The binder covers a largely helical surface of a DUF7344 domain-containing protein from Haloarculaceae, where acidic side chains lie beside a hydrophobic patch. It is an 89-residue minibinder with three helices.

Target sequence: MTNDRSTMELEAAVGQGNESVSPAVAEVLSEPYNRYVLRYLHEHPTARVEELVDVVFGAEVAESDSVATPANREPVCFSLRNTVLPELDERDYVDFDPDEQTVARADVPEDAFTAMGIDE

Starting binder: SREEVKRLVREVEKKLAIFMYLLYRDGDPEDRDLIKELRELFDALSYYEEEDDEEKMREYIEKAEEVLEKNRKKIEELYEKYLKEKKKQ

Computed backbone of the complex, before any changes:
């Protein structure tokens, strides 16, 4: 079930150029952790999982005005390793190497970055 | 009181998490050791909060505040850069 707040945030980001956004891309971008990971990997094409955990947790703390902000990094780490990164890897948006605990940006659709307001 | 100390732990943890995030965004490889130090302070604060160890919580609050104060100008510069980049989006 999608959080209404997450849906509203996606609609705001997408509304500026949404005519080319595919439903698959829109689904990925509806989840905040997916957005934080992909935004970071746009500027930093490779990263260690430990780095991404710190980045996603810090981004959520810095950008959230919600009482539901996580109190620690464990839920973020669990979500990244078990849900976020495997699903992005399955879609070929990233190359997730669980043995090396590394992630590399792969075939992210151009409309995903455009929908997040990223030029280039 | 113990409740007041736990509130201070959470405030310091937020500052540590944000600073680590700003350092990652900046991408300076010379900050690798600083990021590790910040993570270790964060983890220690979380551990002692769960243990209800008030003496250790106060000790690590002080340690974390010293590191944050030592880097005050860098934090301010990176945070202003972050706010400018966020406005452009």
């Amino acid at each position: 079930m999608t959080n209404d707040r997450s849906t509203m945030e996606l609609e705001a980001a997408v509304g500026q150029g949404n005519e080319s956004v595919s439903p698959a891309v829109a689904e990925v971008l509806s989840e905040p952790y997916n957005r934080y990971v992909l935004r970071y990997l746009h500027e930093h094409p490779t990263a260690r999982v430990e780095e991404l955990v710190d980045v996603v947790f810090g981004a959520e703390v810095a950008e959230s005005d919600s009482v539901a902000t996580p109190a620690n990094r464990e839920p973020v780490c669990f979500s990244l390793r078990n849900t976020v990164l495997p699903e992005l890897d399955e879609r070929d948006y990233v190359d997730f190497d669980p043995d090396e605990q590394t992630v590399a940006r792969a075939d992210v659709p151009e409309d995903a970055f455009t929908a997040m307001g990223i030029d280039e | 009181s113990r409740e007041e100390v736990k509130r201070l732990v959470r405030e310091v943890e937020k500052k540590l998490a944000i600073f680590m995030y700003l350092l990652y965004r900046d991408g300076d490889p010379e900050d690798r050791d600083l990021i590790k130090e910040l993570r270790e302070l964060f983890d220690a604060l979380s551990y002692y909060e769960e243990e209800d160890d008030e003496e250790k919580m106060r000790e690590y609050i002080e340690k974390a505040e010293e590191v944050l104060e030592k880097n005050r100008k860098k934090i301010e510069e990176l945070y202003e850069k972050y706010l400018k980049e966020k406005k452009k989006q």

All structures and binding changes here are computed predictions, and none has been checked by experiment. Each mutant is made from and compared with the baseline, the best design so far. Mutations are always in the binder, and carry forward only when a mutant becomes the baseline.

## Mutant 1

Q: A17 rests on target F57, while Y24 touches target Y40, E51 and V55 and hydrogen-bonds to D54. A17S/Y24F, both in helix 1: keep or toss?

A: Toss; predicted binding is far worse. No reliable pose emerges. Losing the tyrosine hydroxyl, adding polarity beside F57, or both could be responsible.

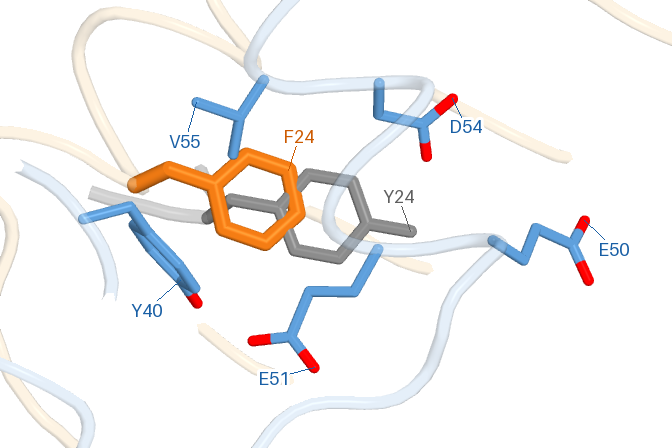
Y24F is shown with the old side chain gray, the new one orange, and target Y40, E50, E51, D54 and V55 blue. Here and below, any dashes link polar atoms that lie close in one sampled model; the description keeps to bonds found in a majority of the models.

## Mutant 2

Q: Y82 in helix 3 leans on target A62. Is the binder worse after Y82G?

A: Yes, it is predicted to bind worse. Glycine makes no lasting contact, binder Y21 loses A62 too, and binder Q89 loses its hydrogen bond to target R39. The ring may brace this edge of the interface.

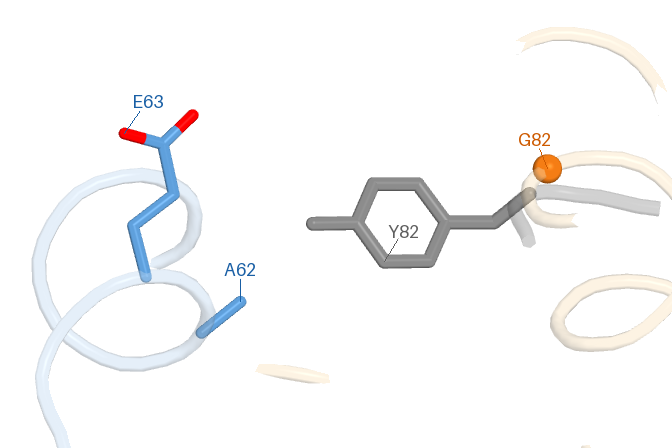
Y82G is shown with target A62 and E63.

## Mutant 3

Q: E13 in helix 1 grazes target A71. Could you tell me whether E13K loses or gains affinity?

A: It gains predicted affinity and becomes the baseline. K13 hydrogen-bonds to target N72 and the A71 backbone. Lysine can donate hydrogen bonds where glutamate cannot, which probably helps, as may its positive charge on an acidic target.

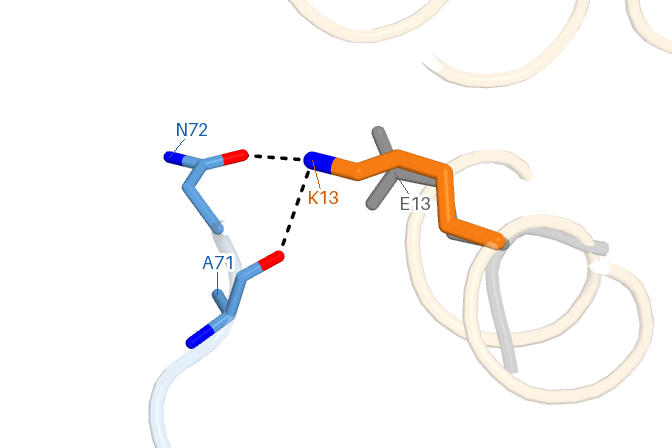
E13K is shown with target A71 and N72.

## Mutant 4

Q: R25 in helix 1 brushes target Y40 and H44. Binder R39 in helix 2 forms salt bridges with target E50 and D54, close to target R73. Keep or toss R25N/R39Y?

A: Toss; computed binding worsens sharply. The model cannot place the binder with confidence. Tyrosine cannot replace the salt bridges, a plausible cost, though R25N may contribute.

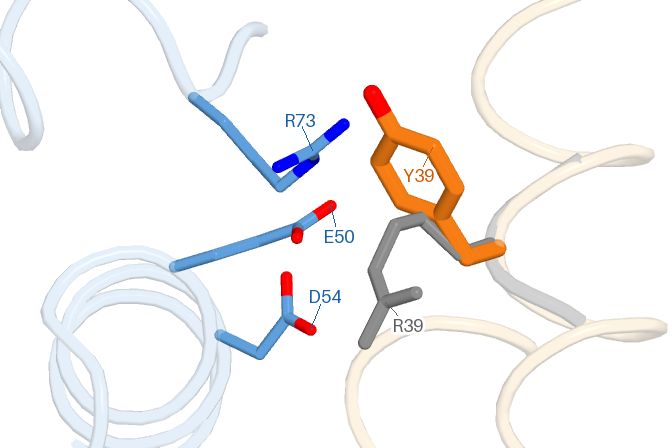
R39Y, laid onto the baseline's pose, appears with target E50, D54 and R73.

## Mutant 5

Q: Binder Y24 and R39 both engage target D54, by hydrogen bond and salt bridge respectively. Does Y24R/R39E make a worse binder?

A: No, predicted binding is about the same, so the baseline stays. R24 forms a salt bridge with D54 and touches target E51 and V55, while E39 sits near D54's like charge. A gain and a penalty may cancel.

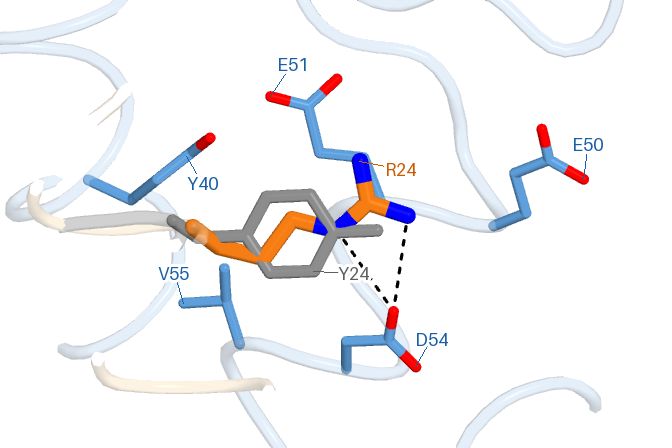
Y24R is shown with target Y40, E50, E51, D54 and V55.

## Mutant 6

Q: R25 only skims target Y40 and H44. Does R25F lose or gain affinity?

A: It loses a great deal of predicted affinity. F25 packs against Y40, so the contacts do not explain the drop. Arginine's charge may matter at longer range.

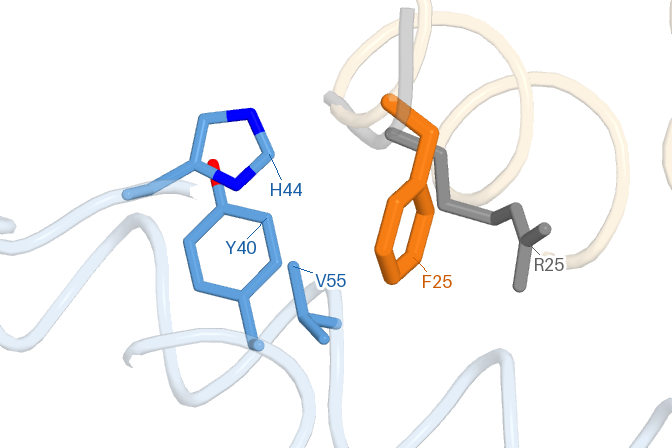
R25F is shown with target Y40, H44 and V55.

## Mutant 7

Q: Y24 spans target Y40, E51, D54 and V55, and F42 in helix 2 lies against target F57 and R73. Y24V/F42P: keep or toss?

A: Toss; modelled binding is much worse. V24 retains only Y40 and V55, and P42 has no stable contact. The binder shifts, losing its links from K13, I18 and D43 to target A71, A62 and R73 respectively. Proline may distort helix 2, but neither mutation is tested alone.

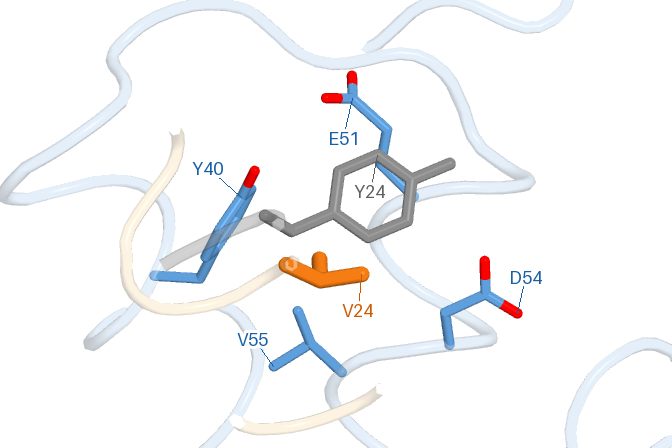
Y24V is shown with target Y40, E51, D54 and V55.

## Mutant 8

Q: Y24 hydrogen-bonds to target D54, and Y82 covers target A62. Is Y24N/Y82F worse than the baseline?

A: Yes, it is expected to bind worse. N24 touches target Y40 and V55 but loses E51 and D54, while F82 merely brushes target E63. Asparagine seems too short to reach the acids, though either mutation could carry the cost.

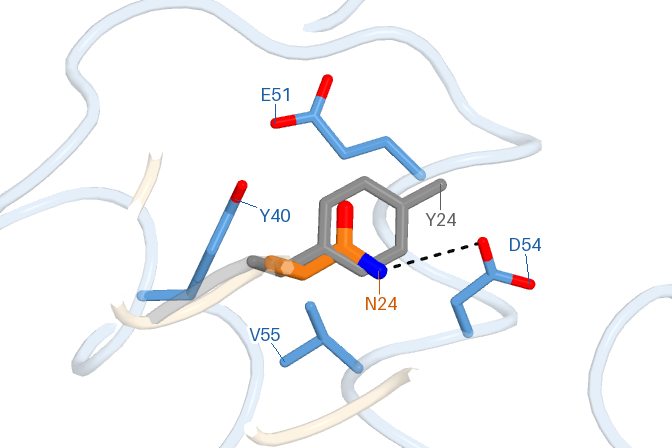
Y24N is shown with target Y40, E51, D54 and V55.

## Mutant 9

Q: Y21 in helix 1 lies across target V55, G58, A59 and A62, and Y24 hydrogen-bonds to target D54. Please tell me, does Y21F/Y24R lose or gain affinity?

A: It gains computed affinity and becomes the baseline. F21 keeps the same packing, R24 forms a salt bridge with D54, and binder R25's backbone hydrogen-bonds to target H44, although binder D43 loses its salt bridge to target R73. Phenylalanine plausibly suits the nonpolar patch and arginine the acids, but their shares are unknown.

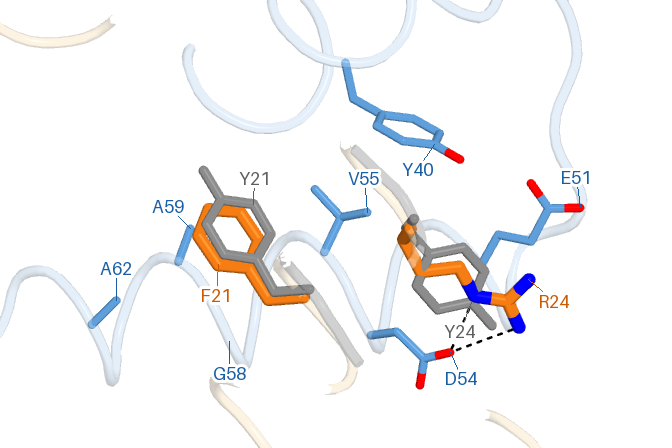
Y21F/Y24R is shown with target Y40, E51, D54, V55, G58, A59 and A62.

## Mutant 10

Q: M20 in helix 1 and I35 in helix 2 each lightly touch target D54. Keep or toss M20E/I35Q?

A: Toss; predicted binding falls steeply. With no dependable pose, the cause is uncertain. E20 may repel D54, or the polar replacements may loosen the binder's own core.

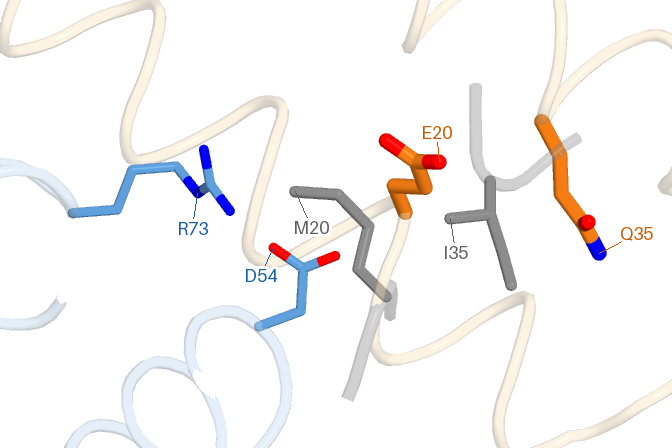
M20E/I35Q is shown with target D54 and R73.

## Mutant 11

Q: I18 in helix 1 nestles against target V61 and A62. Is the binder worse after I18H?

A: Yes, far worse in the prediction. No convincing complex forms in the model, perhaps because a polar ring fits poorly against these small nonpolar residues.

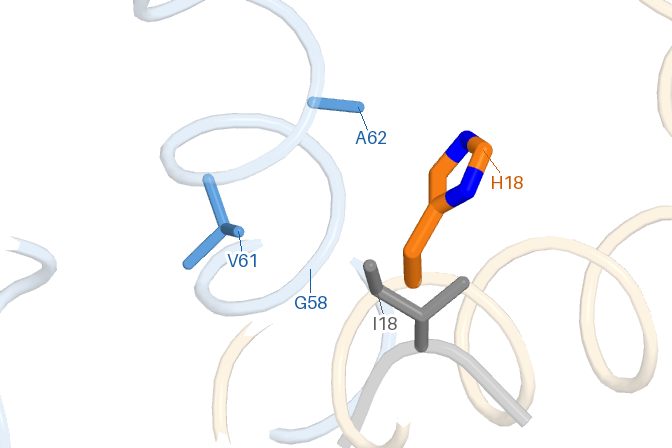
I18H is shown with target G58, V61 and A62.

## Mutant 12

Q: Starting again from I18 on target V61 and A62, does I18V lose or gain affinity?

A: Neither, by the prediction, and the baseline stays. V18 keeps both contacts, and binder R24 adds a salt bridge to target E51. A smaller branched hydrophobic side chain appears sufficient here.

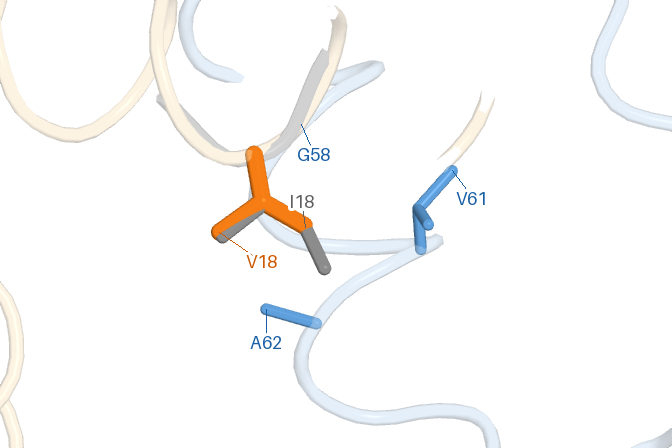
I18V is shown with target G58, V61 and A62.

## Mutant 13

Q: F42 contacts target F57 and R73. F42H: keep or toss, binding-wise?

A: Toss; computed binding worsens. H42 holds on to F57 but loses R73. The larger, less polar phenyl ring probably spans the pair better.

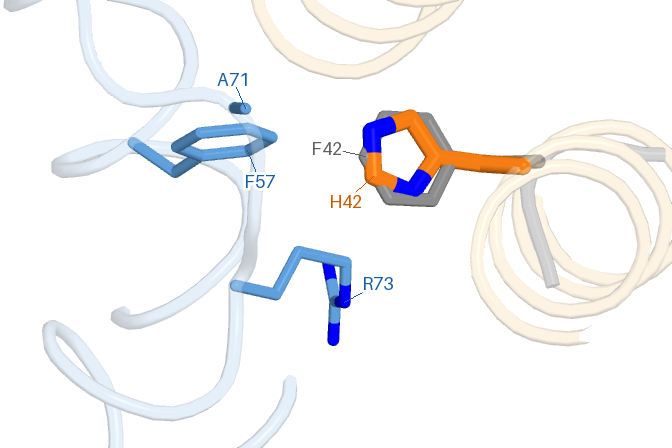
F42H is shown with target F57, A71 and R73.

## Mutant 14

Q: K14 in helix 1 lies against target V61. Does K14L make a worse binder?

A: Yes, predicted binding is weaker. L14 still touches V61, so the contacts offer no clear explanation. Losing a positive, hydrogen-bonding tip may be the cost.

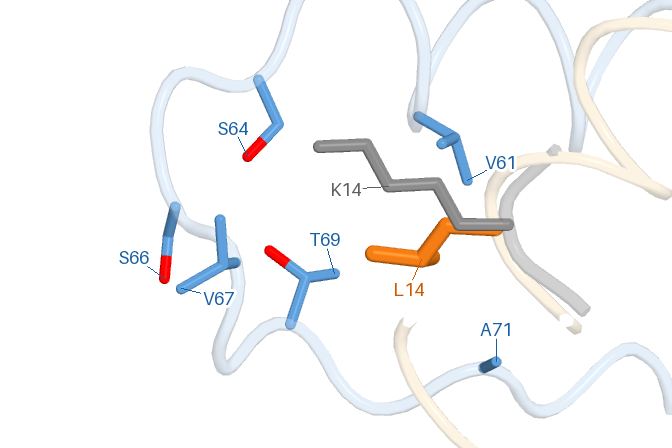
K14L is shown with target V61, S64, S66, V67, T69 and A71.

## Mutant 15

Q: Q89, at the binder's C-terminus, just reaches target G117. Could you say whether Q89W loses or gains affinity?

A: Neither gain nor loss is predicted, so Q89 stays. W89 settles against target R39, but packing from a presumably mobile tail may add little.

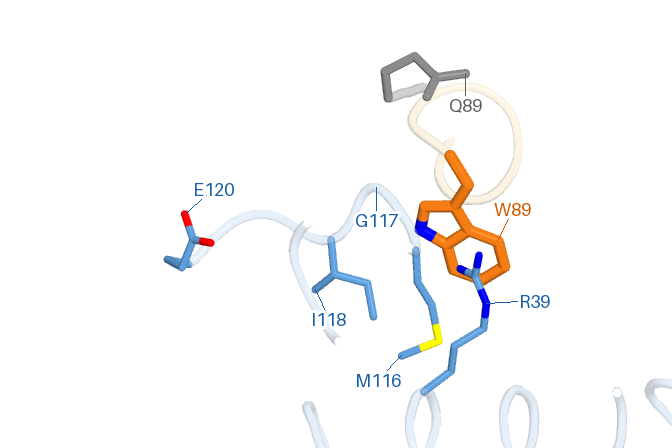
Q89W is shown with target R39, M116, G117, I118 and E120.

## Mutant 16

Q: R10 in helix 1 has no persistent target contact, and M20 grazes target D54. Keep or toss R10E/M20I?

A: Keep; predicted binding improves, making this the baseline. E10 touches target P70 and hydrogen-bonds to the A71 backbone, while I20 packs against D54. Binder K14 also gains hydrogen bonds to the backbone of target S66, V67 and T69. A closer grip on this loop may explain the gain, though neither mutation can be credited alone.

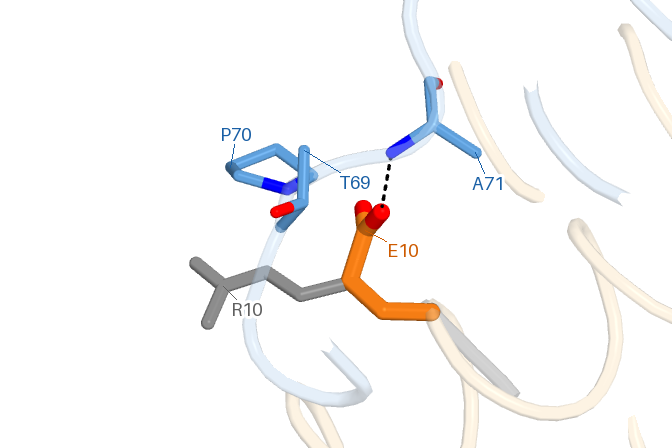
R10E is shown with target T69, P70 and A71.

## What the target wants

The best design carries R10E/E13K/M20I/Y21F/Y24R. It is predicted to bind far better than the start, with a confidently modelled interface.

Final binder: SREEVKRLVEEVKKKLAIFIFLLRRDGDPEDRDLIKELRELFDALSYYEEEDDEEKMREYIEKAEEVLEKNRKKIEELYEKYLKEKKKQ

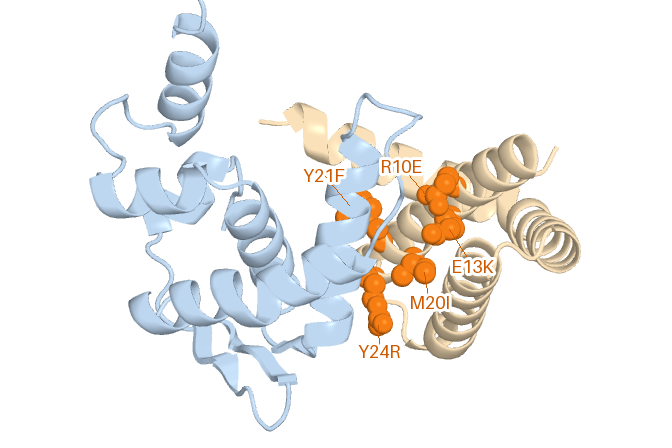
The final complex has the target in pale blue, the binder in pale orange, and side chains that differ from the start as orange spheres.

The predictions favor a nonpolar center over the target helix from V55 to A62. The binder supplies a small A17, isoleucine or valine at 18, and aromatic rings at 21 and 42, with tyrosine at 82 on the edge.

Around that center, they favor binder arginines at 24 and 39 facing target E50 and D54, with R25 retained nearby. Along the target loop from S66 to A71, they favor side chains that hydrogen-bond to backbone, here binder E10, K13 and K14. The preferences at binder positions 10, 17, 20, 21, 24 and 39 rest on paired mutations and are less certain.

The predictions disfavor histidine at binder positions 18 and 42, glycine at 82, and hydrophobic replacements for K14 or R25. More tentatively, they argue against short side chains at 24, an acid at 20 and proline in helix 2.